# Editing a minibinder against a carboxymuconolactone decarboxylase-like protein

An arginine near the end of a helix marks this site, offering a long side chain to lean on and a charged tip for hydrogen bonds. It belongs to the target, a carboxymuconolactone decarboxylase-like domain-containing protein from the fungal family Herpotrichiellaceae. The binder is a helical protein of 64 residues.

Target sequence: MSSRLGLIDPASLSVEQKEAYDIMDGYTTQRYGESPTIKREDGCLLGPFGVQLHLPGIAQHFVGIGKTLLAVPGLSARAREVAINVVGAHTKAAYEHAAHARAALTLGFSKAQLDEIESGVCPADLGDDEKVAFDVATELLERPGPLREDVWQRAVGVLGNSGAMVLVQYIGWYRYIATILNGFDVQVPESR

Starting binder: SELEELKAEARKLIKAAAKKRRESSEDLDEVDEAYDALMYVVENGTPAFPSDLKVLRDLIKKYR

A model of the two together, with the target as the first chain:
Amino acid sequence: MSSRLGLIDPASLSVEQKEAYDIMDGYTTQRYGESPTIKREDGCLLGPFGVQLHLPGIAQHFVGIGKTLLAVPGLSARAREVAINVVGAHTKAAYEHAAHARAALTLGFSKAQLDEIESGVCPADLGDDEKVAFDVATELLERPGPLREDVWQRAVGVLGNSGAMVLVQYIGWYRYIATILNGFDVQVPESR
Amino acid sequence: SELEELKAEARKLIKAAAKKRRESSEDLDEVDEAYDALMYVVENGTPAFPSDLKVLRDLIKKYR
Repeated sequence: MSSRLGLIDPASLSVEQKEAYDIMDGYTTQRYGESPTIKREDGCLLGPFGVQLHLPGIAQHFVGIGKTLLAVPGLSARAREVAINVVGAHTKAAYEHAAHARAALTLGFSKAQLDEIESGVCPADLGDDEKVAFDVATELLERPGPLREDVWQRAVGVLGNSGAMVLVQYIGWYRYIATILNGFDVQVPESR
Repeated sequence: SELEELKAEARKLIKAAAKKRRESSEDLDEVDEAYDALMYVVENGTPAFPSDLKVLRDLIKKYR
């Protein structure tokens, strides 16, 4: 069983599920290619995409948010993945945390840097934008209430308004994704 | 531009990895690693930043 909801067989889709499936399959294929952690050999969508198929009307909006955030300038892929890995360390949604630890290694972070992020320590040798990503994500996850003014001013100063906007959006977005993964106990697919 | 040339080269490597995956019955870990890493950076990178562009150059060198 891949989650509390179970996987939906692509051979048995309702009209609405077929529309959602095609949206998410098209998106994930373009963005990730053929990946067995996203789509199983039998065509079952995995991870958050498998979850959203149980609520098919959300699929276009779910994909749309991901597309929009990726298109906004001002935040490097490295800074983005620092923030996402901070979210992963805090939320413990194994599916996303494993995927984004791999993404960070692909982007050139060392295992030691990832271990520091996992333990809540900002690696000393990150770039300024990457350190801002760490600090903003950590504060929003650990401290209730508004982001402190000095942290906000630093984020805008380093990233600009567009970068600071998309950083905050990514933190909330990956917290949303972690919530649905944890709420429905989405399993990590077998590695192969 | 350099970015578009690097993406084109990376896409050739992606295509070669996909072909190897389809044709081989054994030991695909390194092929799967190359496919996944190159796909991620090509389709999800923000190479307006020097650090992200360097990542793409390094991956192409590693998997060429």

All structures and outcomes here are computed rather than measured, with each effect found by comparing how predicted interfaces score.

That arginine is the target's Arg31, and the binder's second helix lies against it. The binder's following loop and third helix reach the target's Gly74 to Arg78 stretch and Leu107. Every edit is on the binder, and each variant is compared with the working design, the best one so far.

## G45I+F49M

Q: What do G45I+F49M do in the loop after the second helix?

A: Predicted binding is much stronger, and this becomes the working design. Gly45 only grazes the target's Ala77, whereas isoleucine has a side chain to rest against it. Met49 keeps the phenylalanine's contacts with the target's Gly74 and Ser76 but not Leu75. The binder's Thr46 and Pro47 also settle against target residues 70 to 72. A better seated loop may explain the gain, though neither edit is tested alone.

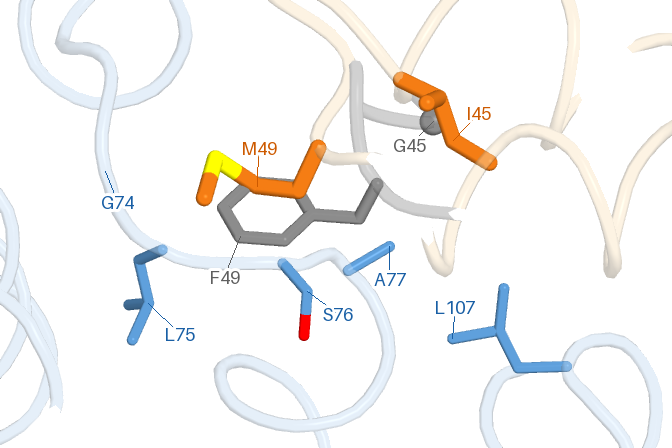
G45I and F49M near the target's Gly74 to Ala77, with old side chains gray, new ones orange and target residues blue. Here and below, any dashes link polar atoms that lie close in one sampled model; the description keeps to bonds found in a majority of the models.

## E43D+M49R

Q: How does the design respond to E43D+M49R?

A: It is predicted to bind far worse, so neither edit stays. Glu43, in the second helix, lies against the target's Arg31, while the shorter aspartate only brushes the target's Gln30. Arg49 leaves the target's Gly74 and hydrogen bonds to the backbone of Val158 and Leu159. The whole binder shifts, giving up contacts with target residues 32 to 34, and its new polar contacts apparently cannot compensate.

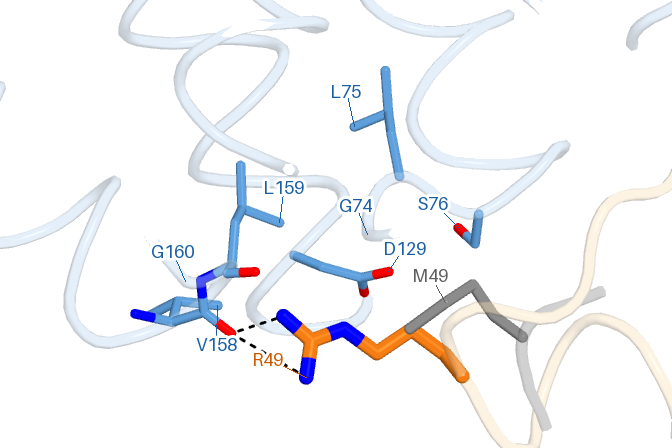
M49R with the target's Gly74 to Ser76, Val158 and Leu159.

## M39Y+Y40H

Q: What follows from M39Y+Y40H in the second helix?

A: The calculation disfavors the pair, and it is dropped. Met39 touches the target's Tyr32, while Tyr39 spreads from Gln30 to Gly33 and adds backbone hydrogen bonds. However, Tyr40 hydrogen bonds to the target's Arg80 and Glu81 and rests on Ala103 and Leu107, and the shorter histidine hardly reaches the surface. That loss probably outweighs the additions next door.

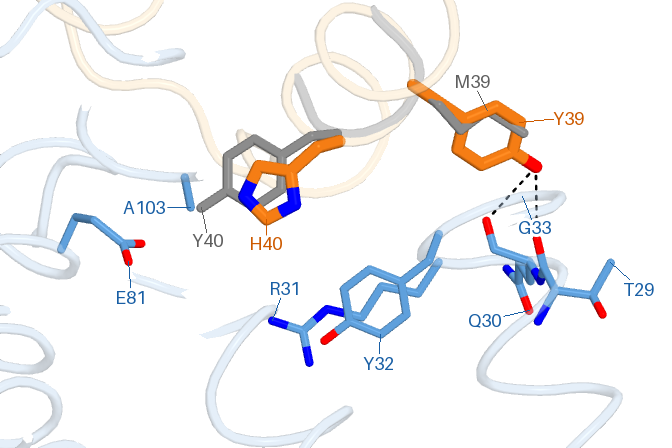
M39Y and Y40H with the target's Thr29 to Gly33, Glu81 and Ala103.

## P47K+D52S

Q: What happens with P47K+D52S, in the loop and third helix?

A: Predicted binding is much weaker, and the working design stands. The model cannot place this variant reliably, so only the old contacts can be read. Pro47 lies along the target's Ala71 to Pro73, and Asp52 hydrogen bonds to the backbone of Ala77. Serine may be too short for that bond, but the lysine could also be responsible.

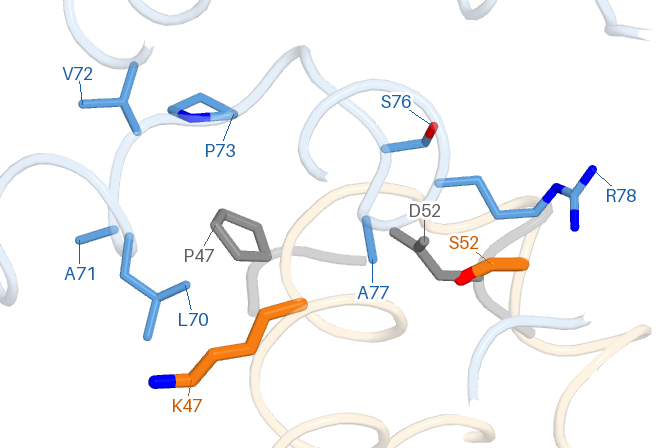
P47K and D52S, laid onto the earlier design's pose, near the target's Leu70 to Pro73 and Ser76 to Arg78.

## E43N+P47Q

Q: How do E43N+P47Q fare?

A: They are expected to enhance affinity, and both enter the working design. Asn43 stays against the target's Arg31 and hydrogen bonds to the backbone of Gln30 and Arg31. Its amide can donate to backbone carbonyls, which a charged carboxylate cannot, and that may be the advantage. Gln47 keeps only the target's Pro73 from the proline's contacts, while the binder's Thr46 gains a hydrogen bond to the backbone of Leu70 and Ile45 moves from Ala77 to Leu107.

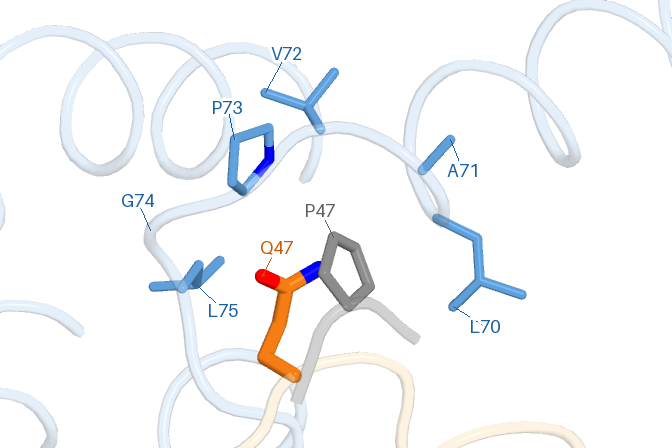
P47Q beside the target's Leu70 to Leu75.

## N43L+Q47R

Q: What if the same positions take N43L+Q47R?

A: The variant is far inferior by the score and is set aside. Leu43 touches the target's Arg31 and Tyr32, but its hydrocarbon side chain cannot make the asparagine's hydrogen bonds. Arg47 keeps the target's Pro73 and adds a bond to the backbone of Ala71. The missing amide at 43 is the likelier cause.

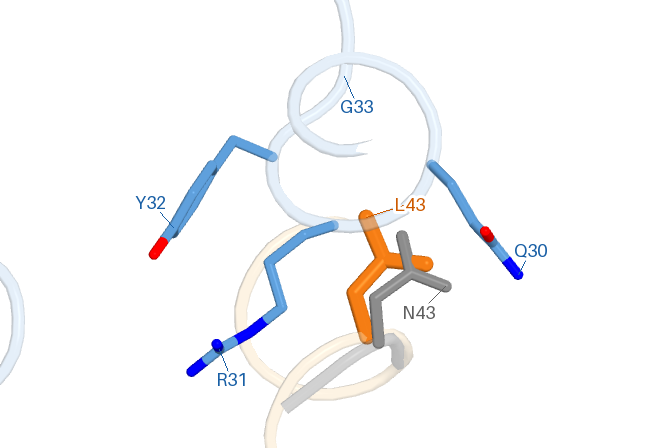
N43L with the target's Gln30 to Gly33.

## A37T+N44A

Q: What do A37T+N44A change along the second helix?

A: Predicted binding is weaker, so both are discarded. Thr37 sits more fully on the target's Thr106 than alanine does. Ala44 keeps the hydrogen bond from its own backbone to the target's Arg80, but loses the asparagine's bonds to both the backbone and side chain of Arg31. A little extra packing seems a poor trade for them.

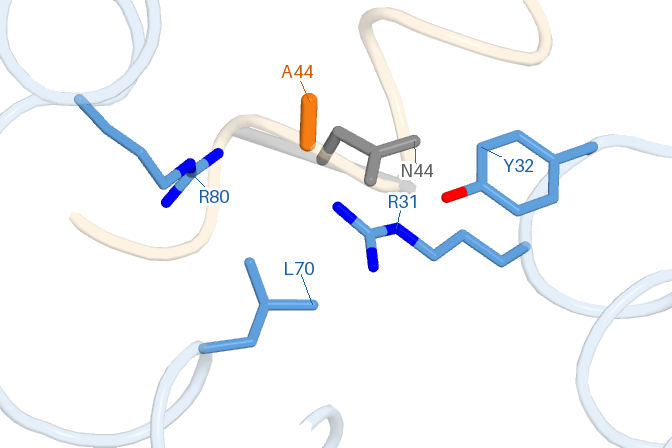
N44A among the target's Arg31, Tyr32, Leu70 and Arg80.

## V41I+L59F

Q: What is the effect of V41I+L59F, in the second and third helices?

A: They are expected to reduce affinity sharply and are not kept. Both larger side chains press against the target's Thr106, which the originals only skim, while the binder's Val55 loses the target's Arg78. The contacts do not explain so large a drop, though crowding between the binder's helices is possible.

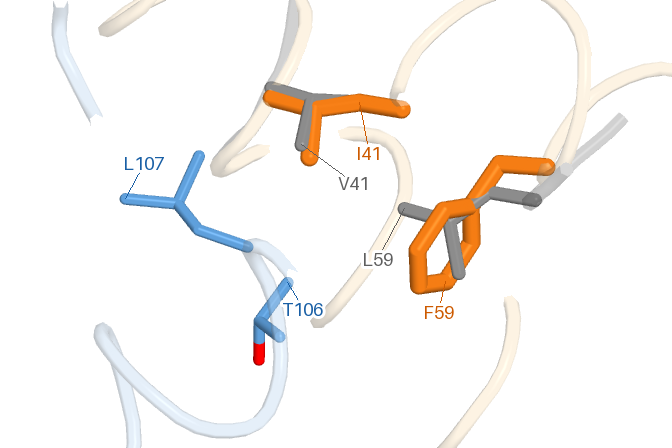
V41I and L59F near the target's Thr106 and Leu107.

## T46S+V55L

Q: Where do T46S+V55L lead?

A: The calculation strongly disfavors them, and the working design is unchanged. In the loop, Ser46 preserves the threonine's contacts with the target's Leu70. In the third helix, Leu55 keeps the target's Leu107 but loses Arg78, and the binder's Asp52 loses its hold on Ala77 and the Arg78 backbone. The longer leucine may push this helix out of position.

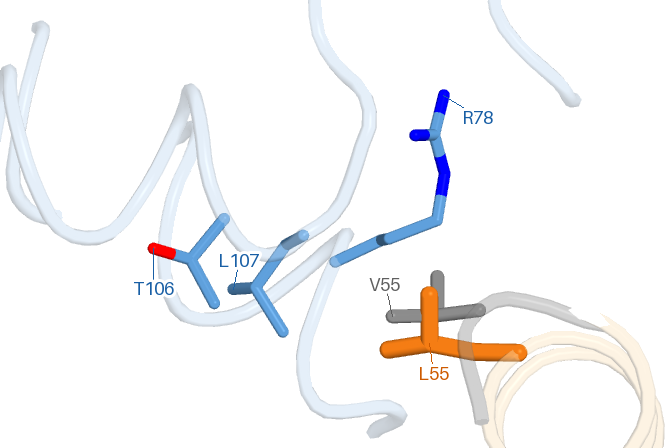
V55L with the target's Arg78, Thr106 and Leu107.

## M49F+V55P

Q: How does the design fare with M49F+V55P?

A: It is predicted to bind better, and both edits carry forward. Met49 by now touches only the target's Ser76, whereas the restored phenylalanine covers Gly74, Leu75 and Ser76, a stretch that plausibly suits a flat ring. Compact Pro55 gives up the target's Arg78 but keeps Leu107. Farther away, the binder's Asp32 gains a salt bridge to the target's Arg192, although the binder's Arg21 also comes near that positive charge. The credit cannot be divided between the edits.

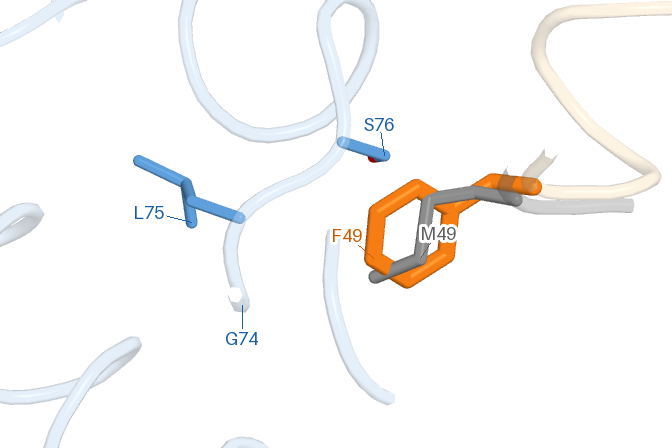
M49F against the target's Gly74, Leu75 and Ser76.

## Q47W+S51W

Q: What comes of two tryptophans, Q47W+S51W?

A: Predicted binding is far weaker, and neither is retained. Gln47 touches the target's Pro73 and hydrogen bonds to the backbone of Gly74. Trp47 instead occupies Gly74 and Leu75, which the binder's Phe49 loses, suggesting that the rings compete for one surface. In the third helix, Ser51 has only marginal contacts, and Trp51 finds no lasting partner.

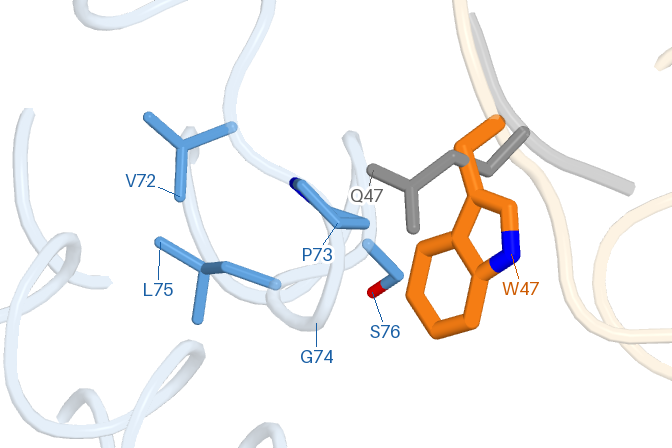
Q47W beside the target's Val72 to Ser76.

## Y35K+A37S

Q: What do Y35K+A37S do in the second helix?

A: The result is inferior by the score, so the edits are dropped. Tyr35 rests on the target's Gly33 and hydrogen bonds to the backbone of Glu34, while lysine makes no stable contact despite that nearby acid. The binder's Met39 also loses the target's Tyr32. Ser37, like alanine, scarcely meets the target's Thr106, so the missing tyrosine is the more plausible cause.

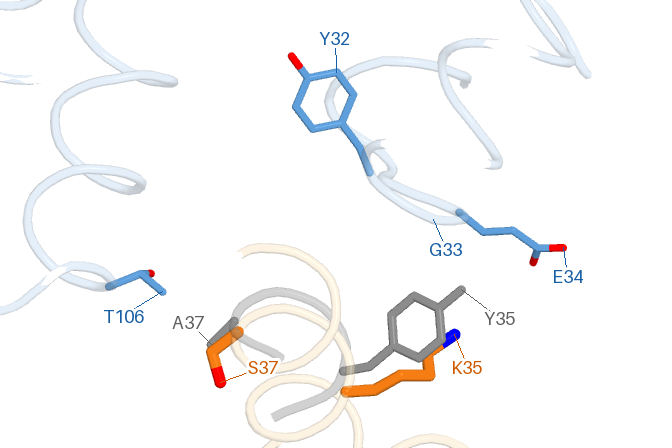
Y35K and A37S with the target's Tyr32 to Glu34 and Thr106.

## R21K+M39Q

Q: How does the interface take R21K+M39Q?

A: Predicted binding is essentially unchanged, and the working design stays as it is. In the first helix, Lys21 avoids the arginine's close approach to the target's Arg192 but makes no steady contact. Gln39 covers the target's Tyr32 and Gly33 as methionine does, though the binder's Tyr40 loses its bond to Arg80. Both positions appear tolerant, unless opposing effects cancel.

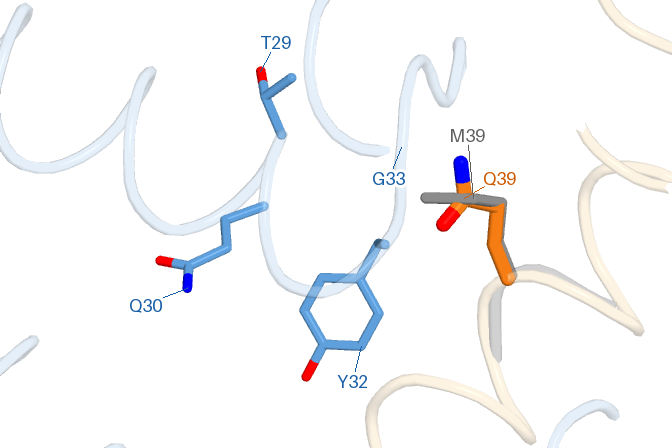
M39Q near the target's Thr29, Gln30, Tyr32 and Gly33.

## N43A+N44T

Q: What happens under N43A+N44T?

A: The variant is predicted to bind much worse and is rejected. No dependable placement emerges, so its contacts are unknown. The two asparagines hydrogen bond to the target's Gln30 and Arg31, and neither replacement has an amide. Losing both probably removes a central anchor.

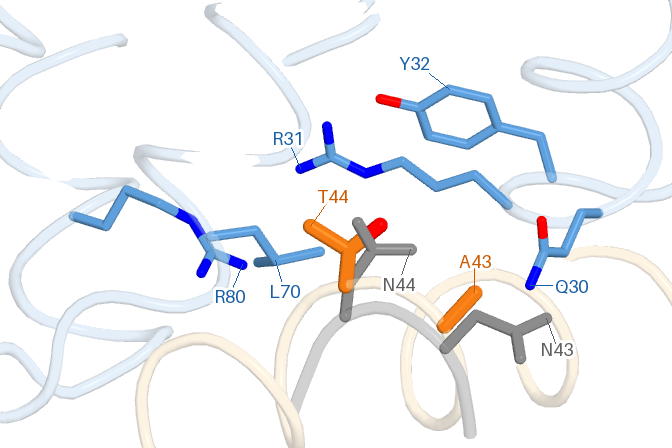
N43A and N44T, laid onto the earlier design's pose, near the target's Gln30 to Tyr32, Leu70 and Arg80.

## F49L+L59M

Q: What is the outcome of F49L+L59M?

A: A large reduction in affinity is expected, so Phe49 and Leu59 remain. Leu49 reaches only the target's Ser76, uncovering Gly74 and Leu75. Met59, like leucine, sits at the fringe of the target's Thr106. The visible loss is the ring's coverage, though an effect of Met59 within the binder cannot be excluded.

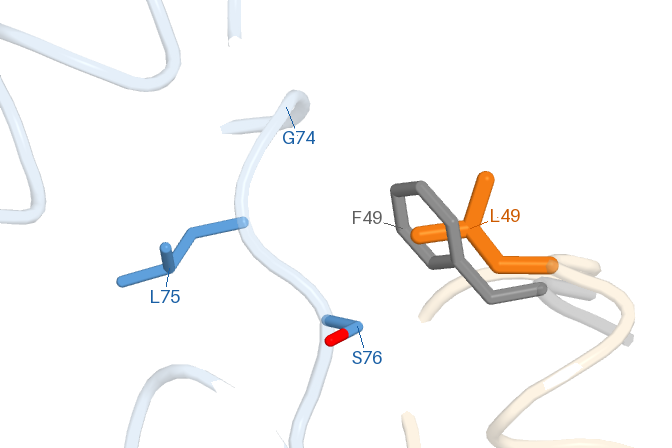
F49L with the target's Gly74, Leu75 and Ser76.

## D36E+P55M

Q: How do D36E+P55M compare with the working design?

A: They are heavily disfavored by the calculation and go no further. In the second helix, Asp36 forms a salt bridge with the target's Arg192, while glutamate, despite the same charge, only brushes the target's Pro36. Met55 touches the target's Leu107 as proline does, and the binder's Tyr40 loses its bond to Arg80. The broken bridge or the bulk at 55 could be responsible.

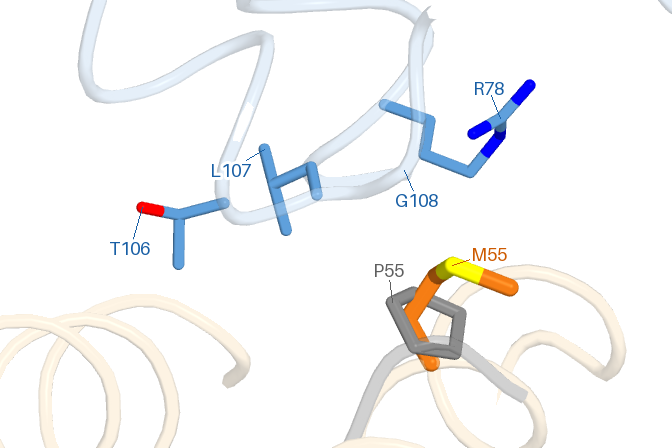
P55M near the target's Arg78 and Thr106 to Gly108.

## F49I+L59F

Q: What do F49I+L59F bring?

A: Predicted binding is much weaker, and the pair is left behind. Ile49 holds only the target's Ser76, losing Gly74 and Leu75, while Phe59 leans on Thr106. The binder's Asp32 and Asp36 also lose contacts with the target's Arg192. A branched side chain seems a poor substitute for the ring at 49, but Phe59 appears in another poorly scoring variant and may contribute.

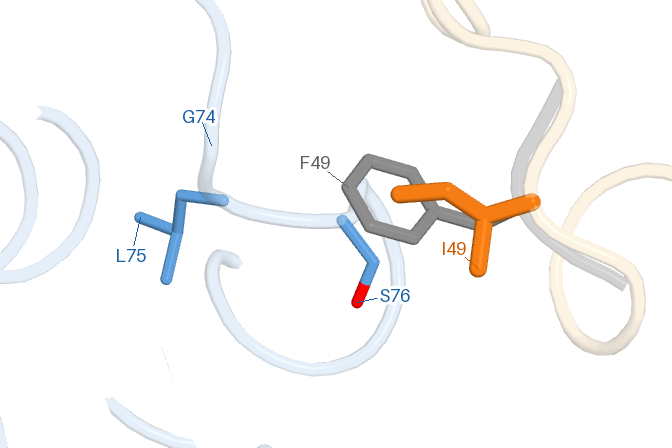
F49I with the target's Gly74, Leu75 and Ser76.

## D36Y+N44Q

Q: How does the design respond to D36Y+N44Q?

A: It is far inferior by the score, and the edits are not adopted. The model settles on no trustworthy arrangement. Tyrosine lacks the charge for Asp36's salt bridge to the target's Arg192, and glutamine's extra carbon may misplace the amide that Asn44 presents to the target's Arg31. Either could account for the decline.

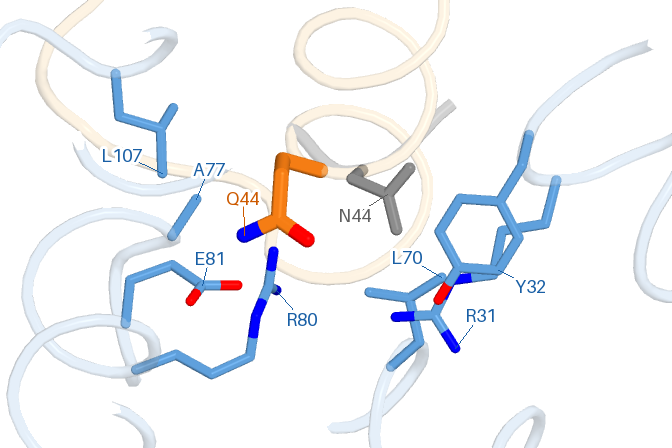
N44Q, laid onto the earlier design's pose, near the target's Arg31, Tyr32, Arg80 and Glu81.

## The resulting design

The best design carries E43N+G45I+P47Q+V55P, with Phe49 back in place. Its modelled interface is confident, and its predicted binding is much stronger than that of the start.

Final binder: SELEELKAEARKLIKAAAKKRRESSEDLDEVDEAYDALMYVVNNITQAFPSDLKPLRDLIKKYR

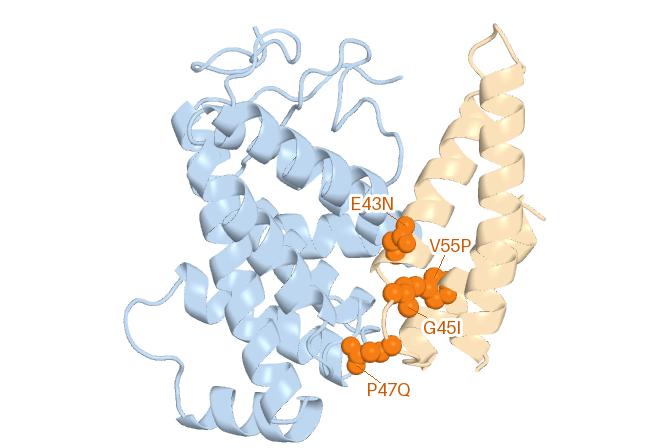
The whole final complex, with the target pale blue, the binder pale orange and side chains that differ from the start as orange spheres.

## What this target wants

Since the edits come in pairs, preferences at single positions are inferences. The predictions favor short amides at binder positions 43 and 44, hydrogen bonding around the target's Gln30 and Arg31. They also favor Tyr40, reaching the target's Arg80 and Glu81, and Tyr35 against the target's Gly33 and Glu34. The binder's Asp32 and Asp36 supply negative charge for the target's Arg192.

In the binder's loop, the favored combination is hydrophobic Ile45 on the target's Leu107, Thr46 and Gln47 bonding to target backbone, and Phe49 across Gly74 to Ser76. Methionine is workable at 49, while variants with leucine, isoleucine or arginine there score poorly. In the third helix, the calculations favor Asp52 against the backbone of the target's Ala77 and Arg78, and a compact residue at 55.

The predictions argue against added bulk at binder positions 41, 55 and 59, a large ring at 47 crowding Phe49, and trading well-placed hydrogen bonds for extra contact area.